# Minibinder variants against a bacterial nucleotidyltransferase

The target was a bacterial nucleotidyltransferase, or possibly one domain of it.

Target sequence: MFPQLIPYFRNQPVKRAYLFGSAARGEQTKDSDIDILVELDYEQGADFYQFLDMQEQLSALLNMTVDLVSANGLSPFIKPFIDQEKQLIYEKAA

Starting binder: SEEDTEEDKERKRRMLESLIRNARYNPELQKALDEVIESGEDDLSEVLIKLIEVMIKQGQEKLYKPALEFAKN

Computed backbone of the complex, before any changes:
């Protein structure tokens, strides 16, 4: 759905990225946020500044509001629901 | 300590926006945000410190520890 995301994430400290929320369920509208879950690559030096920059850059790239969520930031109460709906959009090559 | 520049204030606002958005997926963070709002704390650095400490307590120190140090300065 968002082919420009693959080349974007290739240059980021990210192991995997997923869509979740309304976009993953096929319920997105023009006013919906785009929810993206990322597994950060801390060995490549991922930090909160890069995380904030990614959120802004993704929003500009898609021309939509992007909610970027670190996989480690999910509470155990929410994670099962997100895991059921999430769709892989990027995985770093081995 | 140094007085915040406009760039530093904007960076702190972006951090807060990110934490507010993530609270939708993190009930303990949402609870901390609600408590900060109820307390009437309006110092952006103090708000950030309280919220970031929740994330660190949940095991995300690699991501948030440098941000905590920034918010304290």
């Amino acid at each position: 759905m968002f082919p420009q995301l693959i080349p974007y994430f290739r240059n980021q400290p990210v192991k995997r990225a997923y869509l979740f929320g309304s976009a993953a369920r096929g319920e997105q509208t023009k006013d919906s946020d785009i929810d993206i879950l990322v597994e950060l690559d801390y060995e490549q030096g991922a930090d909160f500044y890069q995380f904030l920059d990614m959120q802004e850059q993704l929003s500009a790239l898609l021309n939509m509001t992007v909610d970027l969520v670190s996989a480690n930031g999910l509470s155990p109460f929410i994670k099962p629901f997100i895991d059921q709906e999430k769709q892989l959009i990027y995985e770093k090559a081995a | 300590s140094e007085e915040d520049t406009e760039e530093d204030k904007e960076r702190k606002r972006r951090m807060l926006e990110s934490l507010i958005r993530n609270a939708r997926y993190n009930p303990e963070l949402q609870k901390a945000l609600d408590e900060v709002i109820e307390s009437g704390e309006d110092d952006l650095s103090e708000v950030l410190i309280k919220l970031i400490e929740v994330m660190i307590k949940q095991g995300q120190e690699k991501l948030y520890k440098p941000a905590l140090e920034f918010a304290k300065n």

Every structure and binding outcome here was predicted, and none was measured.

## Ser18Trp/Asn22Ala

On binder helix 1, Ser18 rested against target Phe48, and Asn22 hydrogen-bonded to the backbone of target Leu68. With both mutated, predicted binding stayed about level, so the starting design remained the parent. Trp18 reached target Phe48, Phe51 and Leu52 and bonded to the Leu68 backbone, while Ala22 made no lasting contact. Gains and losses may have cancelled.

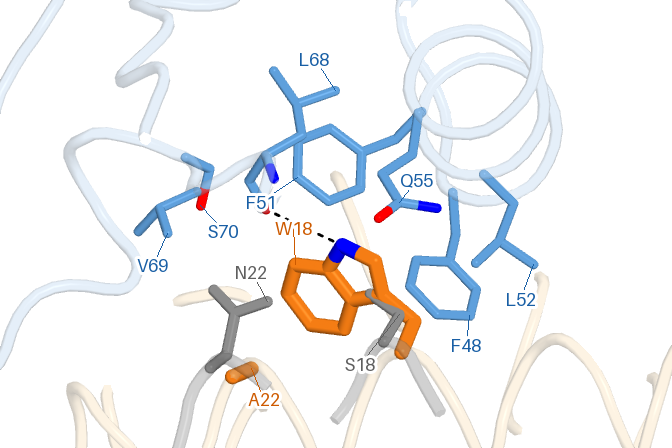
Ser18Trp/Asn22Ala near target Phe48, Phe51, Leu52 and Leu68, with old side chains gray, new ones orange and target residues blue. The close-ups each come from a single predicted structure, whose polar contacts are dashed; the text goes by what most predictions agree on, which may be fewer bonds.

## Arg21Lys

Binder Arg21, on helix 1, formed a salt bridge with target Asp67 and a hydrogen bond to the Val66 backbone. Modelled binding was preserved under Arg21Lys, and the parent was kept. Lys21 only brushed that strand, suggesting that the arginine's bonds contributed little overall.

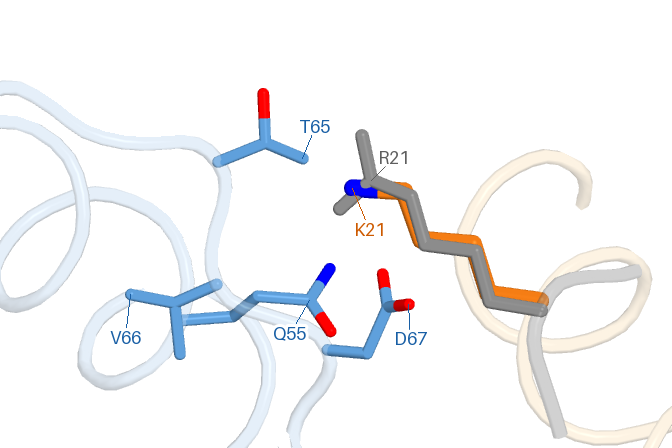
Arg21Lys beside target Gln55, Thr65, Val66 and Asp67.

## Arg24Lys/Ile52Met

Binder Arg24 (helix 1) paired with target Asp33 and Asp67, while binder Ile52 (helix 3) had no consistent target contact. The mutations made the binder stickier in the prediction, and this variant became the parent. Lys24 kept both salt bridges, and Met52 grazed target Phe48. These small changes did not clearly explain the gain, and neither mutation was tried alone.

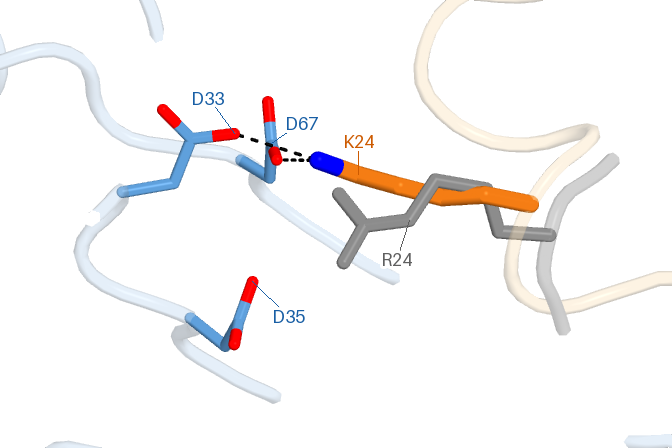
Arg24Lys with target Asp33, Asp35 and Asp67.

## Arg14Asn

Binder Arg14, on helix 1, lay against target Leu52 and formed salt bridges with Asp53 and Glu56. When modelled, Arg14Asn appeared to impair binding and was dropped. Asn14 kept only a faint contact with target Leu52, probably because a short, neutral side chain could not engage the two acids.

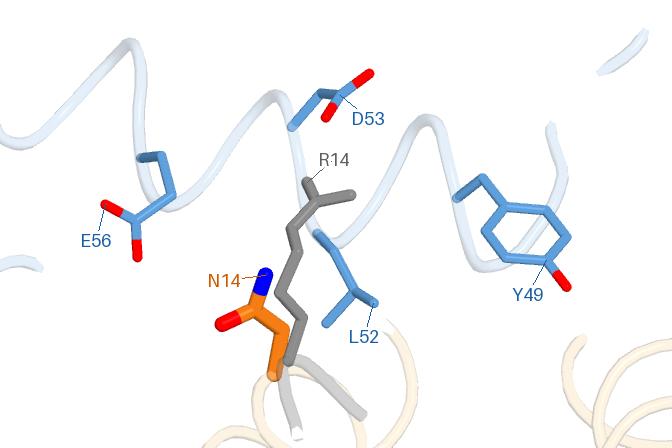
Arg14Asn facing target Leu52, Asp53 and Glu56.

## Arg14Lys

Arg14Lys retained the positive charge with which the binder met target Asp53 and Glu56. The computed verdict was weaker binding, so Arg14 stayed. Lys14 paired with target Glu56 alone. Charge was apparently not enough, and arginine's longer reach and broad guanidinium group likely let it span both carboxylates.

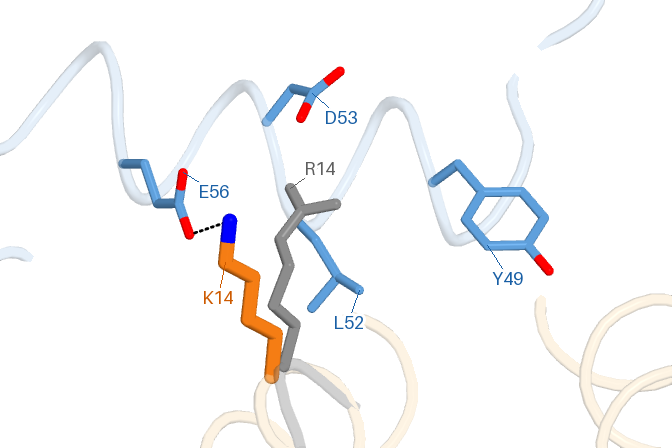
Arg14Lys facing target Leu52, Asp53 and Glu56.

## Gln58His/Lys62Gly

Binder Gln58 (helix 3) skimmed target Gly73, and binder Lys62 (helix 4) leaned on target Tyr42. This variant was predicted to be a poorer binder and was set aside. His58 made no lasting contact, Gly62 hardly reached target Tyr42, and neighboring binder Leu63 lost its packing against target Leu40 and Tyr42. Glycine may have loosened helix 4, though His58 could also have contributed.

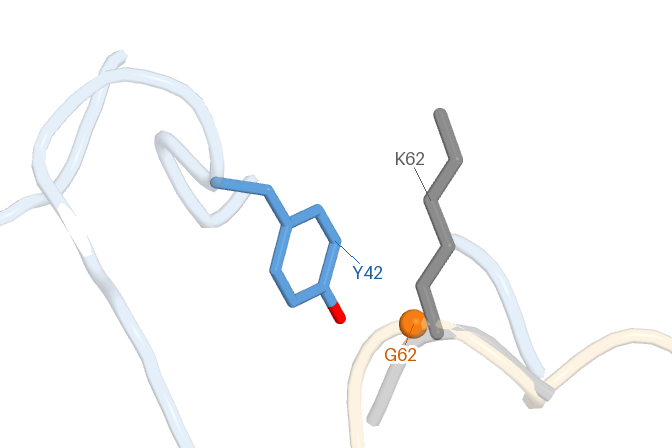
Lys62Gly next to target Tyr42.

## Gly59Gln

Binder Gly59 sat in the loop between helices 3 and 4, without a regular target contact. Relative to the parent, predicted binding deteriorated sharply, and glycine was retained. No reliable bound arrangement emerged. The turn may need backbone angles that glycine adopts more easily than other residues.

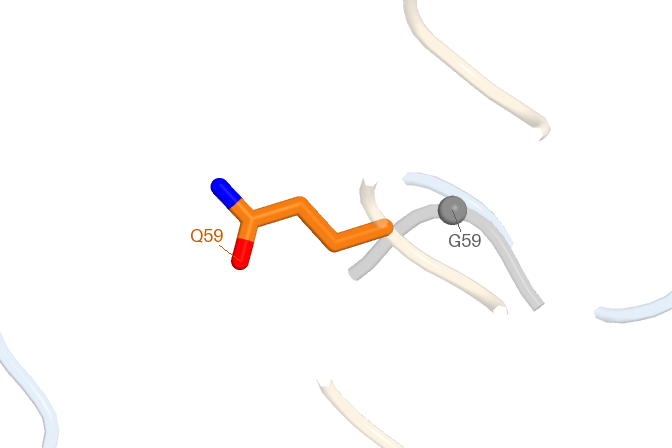
Gly59Gln laid onto the parent's pose, with no target residue close enough to draw.

## Arg14Pro/Tyr25Glu

On binder helix 1, Arg14 bridged target Asp53 and Glu56, while Tyr25 nestled against target Phe20 and Val69 and hydrogen-bonded to Asp35. Modelled binding was severely impaired, and the parent stood. The complex was too uncertain for contacts to be read. Proline could have disrupted the helix, and glutamate could have been repelled by target Asp35.

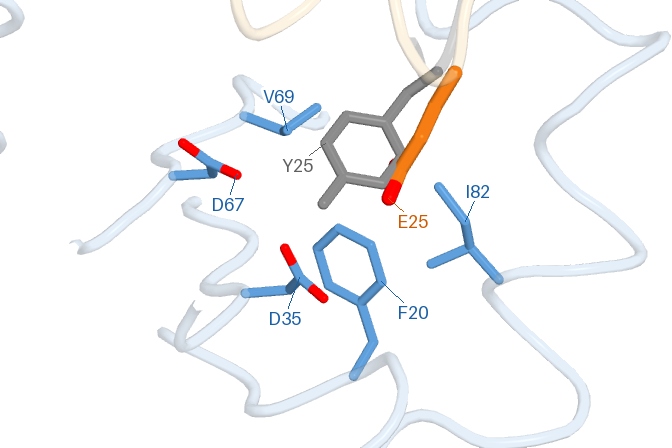
Tyr25Glu laid onto the parent's pose, near target Phe20, Asp35, Asp67 and Val69.

## Gln60His/Leu63Lys

On binder helix 4, Gln60 touched target Asn72 and Gly73, and Leu63 sat among target Leu40, Tyr42, Asp47 and Phe48. The pair left the binder far less sticky in the prediction and was discarded. It gave no dependable pose. Burying lysine in a largely hydrophobic site was a plausible cause, but its effect was not separated from that of His60.

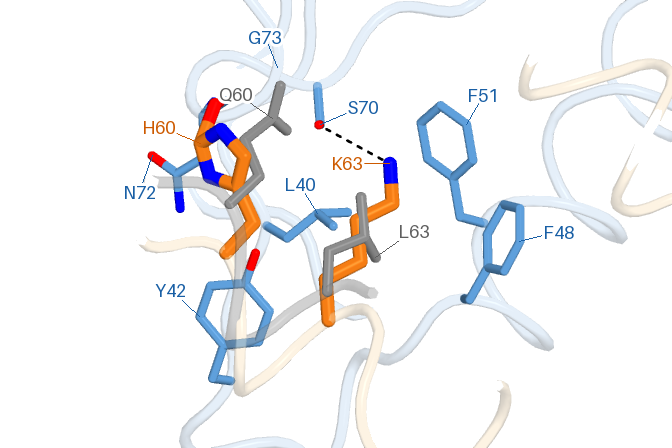
Gln60His/Leu63Lys among target Leu40, Tyr42, Phe48, Asn72 and Gly73.

## Arg11Tyr

Binder Arg11, on helix 1, lay against target Tyr49. In the model, Arg11Tyr appeared to leave binding unaffected, so it was not adopted. Tyr11 touched target Tyr49 and Leu52, but binder Met15 lost its packing with target Tyr49, as did binder Ser18 with target Phe48. The bulky ring may simply have traded some contacts for others.

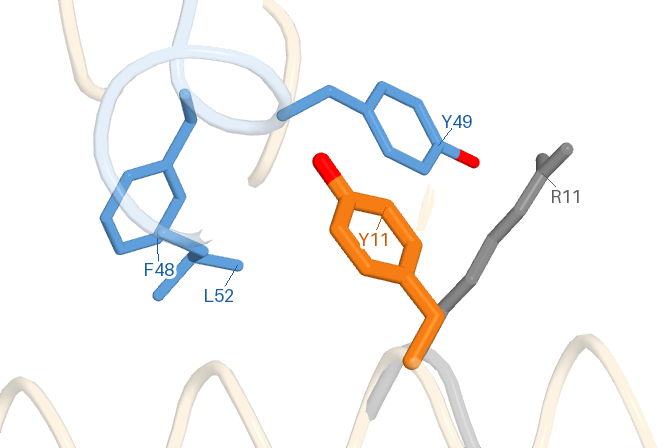
Arg11Tyr beside target Phe48, Tyr49 and Leu52.

## Ala67Leu/Phe70Tyr

On binder helix 4, Ala67 sat against target Phe48, and Phe70 lightly touched target Tyr49. The computed verdict was much weaker binding, and the parent was kept. The variant could not be placed confidently on the target. Leucine may have crowded target Phe48, although the added hydroxyl of binder Tyr70 could also have mattered.

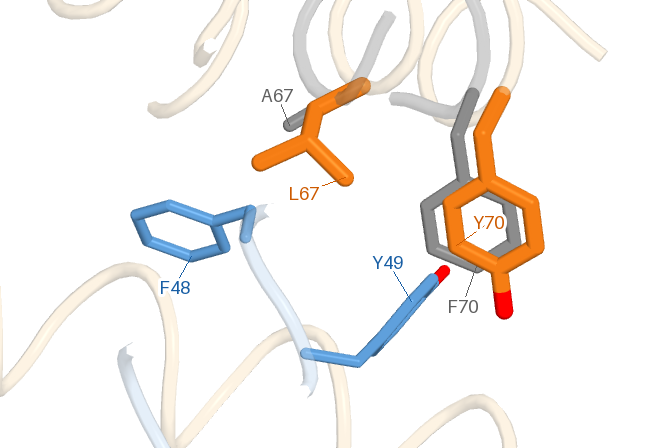
Ala67Leu/Phe70Tyr with target Phe48 and Tyr49.

## Met52Arg

Binder Met52, on helix 3, only just reached target Phe48. Arginine there was predicted to make a far poorer binder, so methionine stayed. No trustworthy pose emerged. Since isoleucine and methionine had both been accommodated, a charge probably disturbed hydrophobic packing within the binder or beside target Phe48.

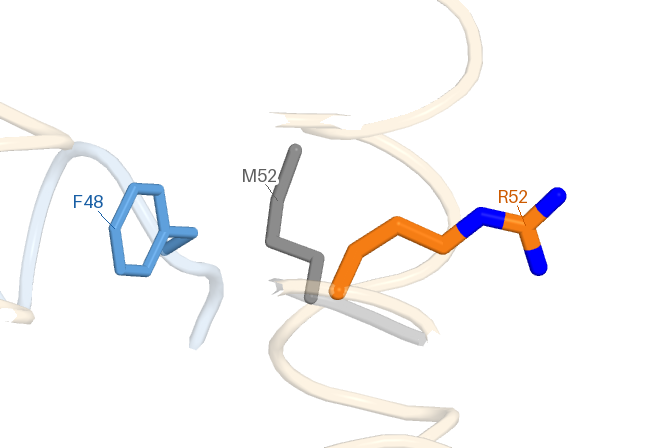
Met52Arg near target Phe48.

## Asn22Asp/Tyr25Arg

Binder Asn22 bonded to the backbone of target Leu68, and binder Tyr25 engaged target Phe20, Asp35 and Val69. Predicted binding deteriorated relative to the parent, which was retained. Asp22 lost the backbone bond, while Arg25 paired with target Asp35 and Asp67 and touched Ile78. The new salt bridges apparently did not repay the lost hydrogen bond and aromatic packing.

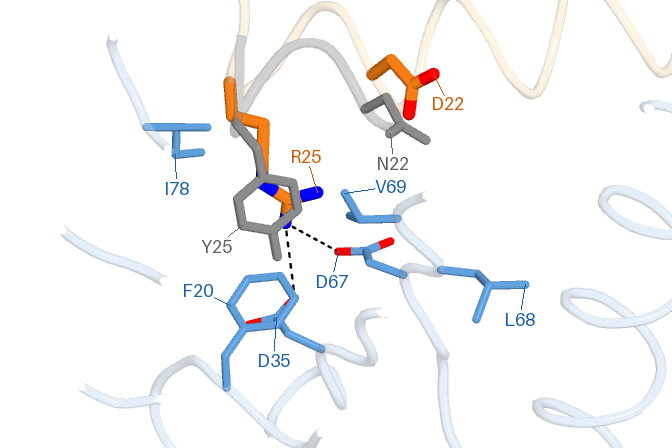
Asn22Asp/Tyr25Arg near target Phe20, Asp35, Asp67 and Leu68.

## Met15His/Arg21Gln

On binder helix 1, Met15 lay across target Phe48 and Tyr49, and Arg21 paired with target Asp67. Modelled binding was greatly impaired, and neither mutation was kept. The pose was unreliable. Because Arg21Lys had weakened the salt bridge without evident cost, polar His15 against the aromatic patch seemed the likelier cause, though it was never isolated.

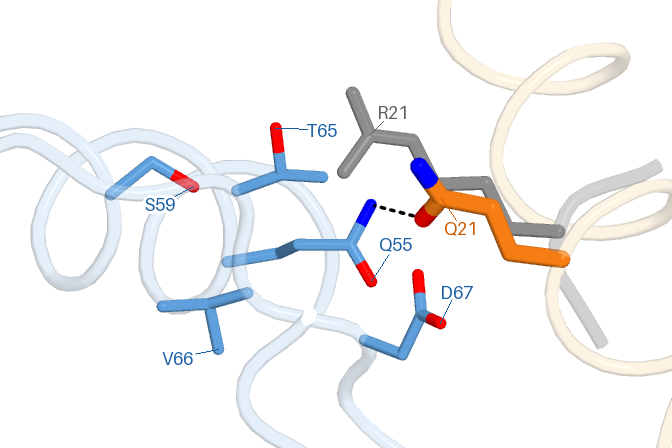
Arg21Gln beside target Thr65, Val66 and Asp67.

## Pro27Tyr/Pro66Gly

Binder Pro27 (helix 2) rested on target Ile78, while binder Pro66 (helix 4) made no consistent target contact. Replacing both rendered the binder stickier in the prediction, giving a new parent. Tyr27 merely grazed target Ser75, and Gly66 stayed out of contact, but binder Leu63 gained a backbone-to-backbone hydrogen bond with target Phe48. Removing the prolines may have let the helices settle differently, though neither mutation could be credited alone.

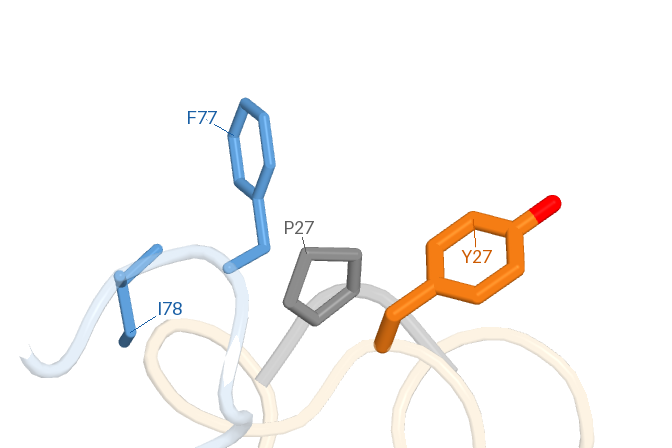
Pro27Tyr near target Phe77 and Ile78.

## Asn22Asp/Tyr25Arg, repeated

In this parent, binder Asn22 still bonded to target Leu68, and binder Tyr25 still met target Phe20, Asp35 and Val69. Modelled here, the pair appeared to impair binding severely and was dropped. Asp22 scarcely reached target Leu68. Arg25 touched target Phe20 and Ile78 and bridged Asp35 and Asp67, but binder Lys24 lost its salt bridge to target Asp33, which may have deepened the penalty.

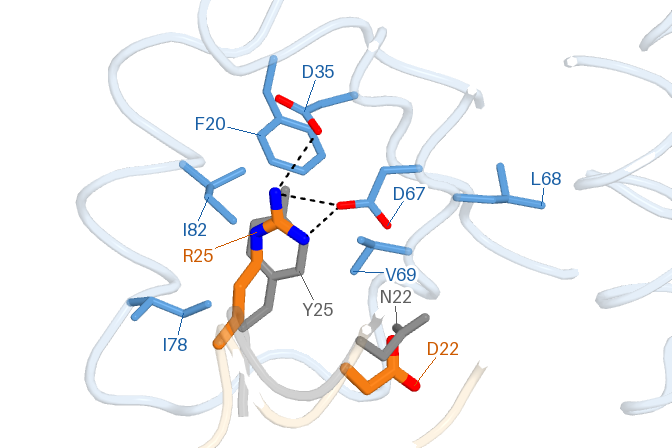
Asn22Asp/Tyr25Arg with target Phe20, Asp35, Asp67, Leu68 and Ile78.

## Arg11Leu

Binder Arg11 still lay against target Tyr49. Arg11Leu was predicted to give a better binder and was carried forward. Leu11 touched the same tyrosine, so contacts alone did not explain the gain. A compact hydrophobic side chain may have suited that ring better than charged arginine or bulkier tyrosine.

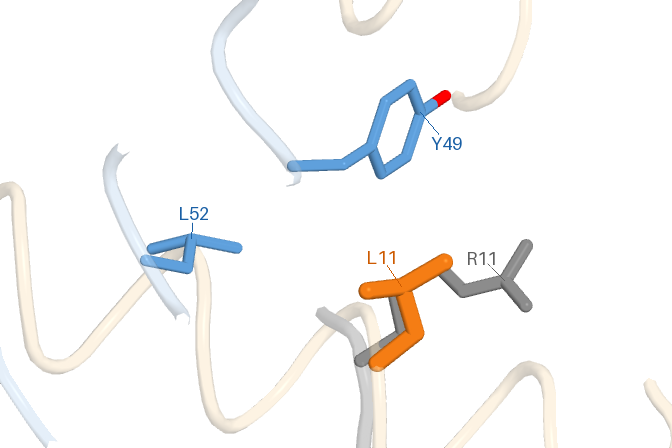
Arg11Leu beside target Tyr49 and Leu52.

## The resulting design and the target's preferences

The best design carried Arg11Leu/Arg24Lys/Pro27Tyr/Ile52Met/Pro66Gly. It was predicted to bind far better than the start, with a confidently modelled interface.

Final binder: SEEDTEEDKELKRRMLESLIRNAKYNYELQKALDEVIESGEDDLSEVLIKLMEVMIKQGQEKLYKGALEFAKN

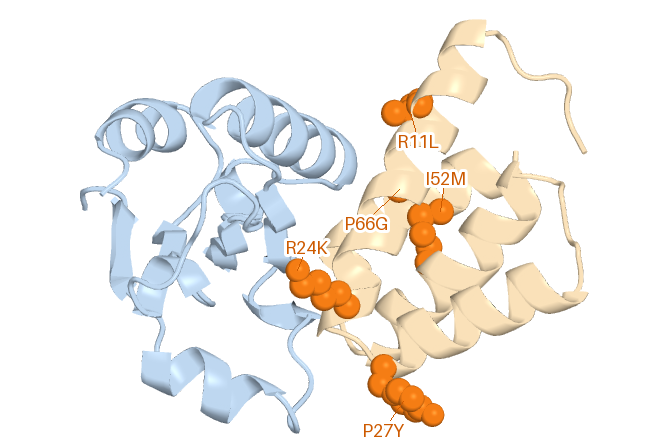
The final complex, with the target pale blue, the binder pale orange and side chains that differ from the start as orange spheres.

The predictions favored a largely hydrophobic surface around target Phe48 and Tyr49, supplied by binder Leu11 and Met15 on helix 1 and Leu63, Tyr64 and a small Ala67 on helix 4. Beside it, they favored binder Arg14 spanning target Asp53 and Glu56, and positive charges at binder positions 21 and 24, where lysine also served, facing the target's Asp33/Asp67 patch. The best model also kept binder Asn22 on the target Leu68 backbone, binder Tyr25 against target Phe20, Asp35 and Val69, binder Gln60 against target Asn72 and Gly73, and binder Lys62 against target Tyr42.

Within the binder, the predictions preferred a nonpolar residue at 52, glycine at 59 and the Tyr27/Gly66 pair over prolines. They argued against replacing Arg14 or putting arginine at 52. On the less direct evidence of paired mutations, they also disfavored charges at 22, 25 and 63, histidine at 15, glycine at 62 and extra bulk at 67.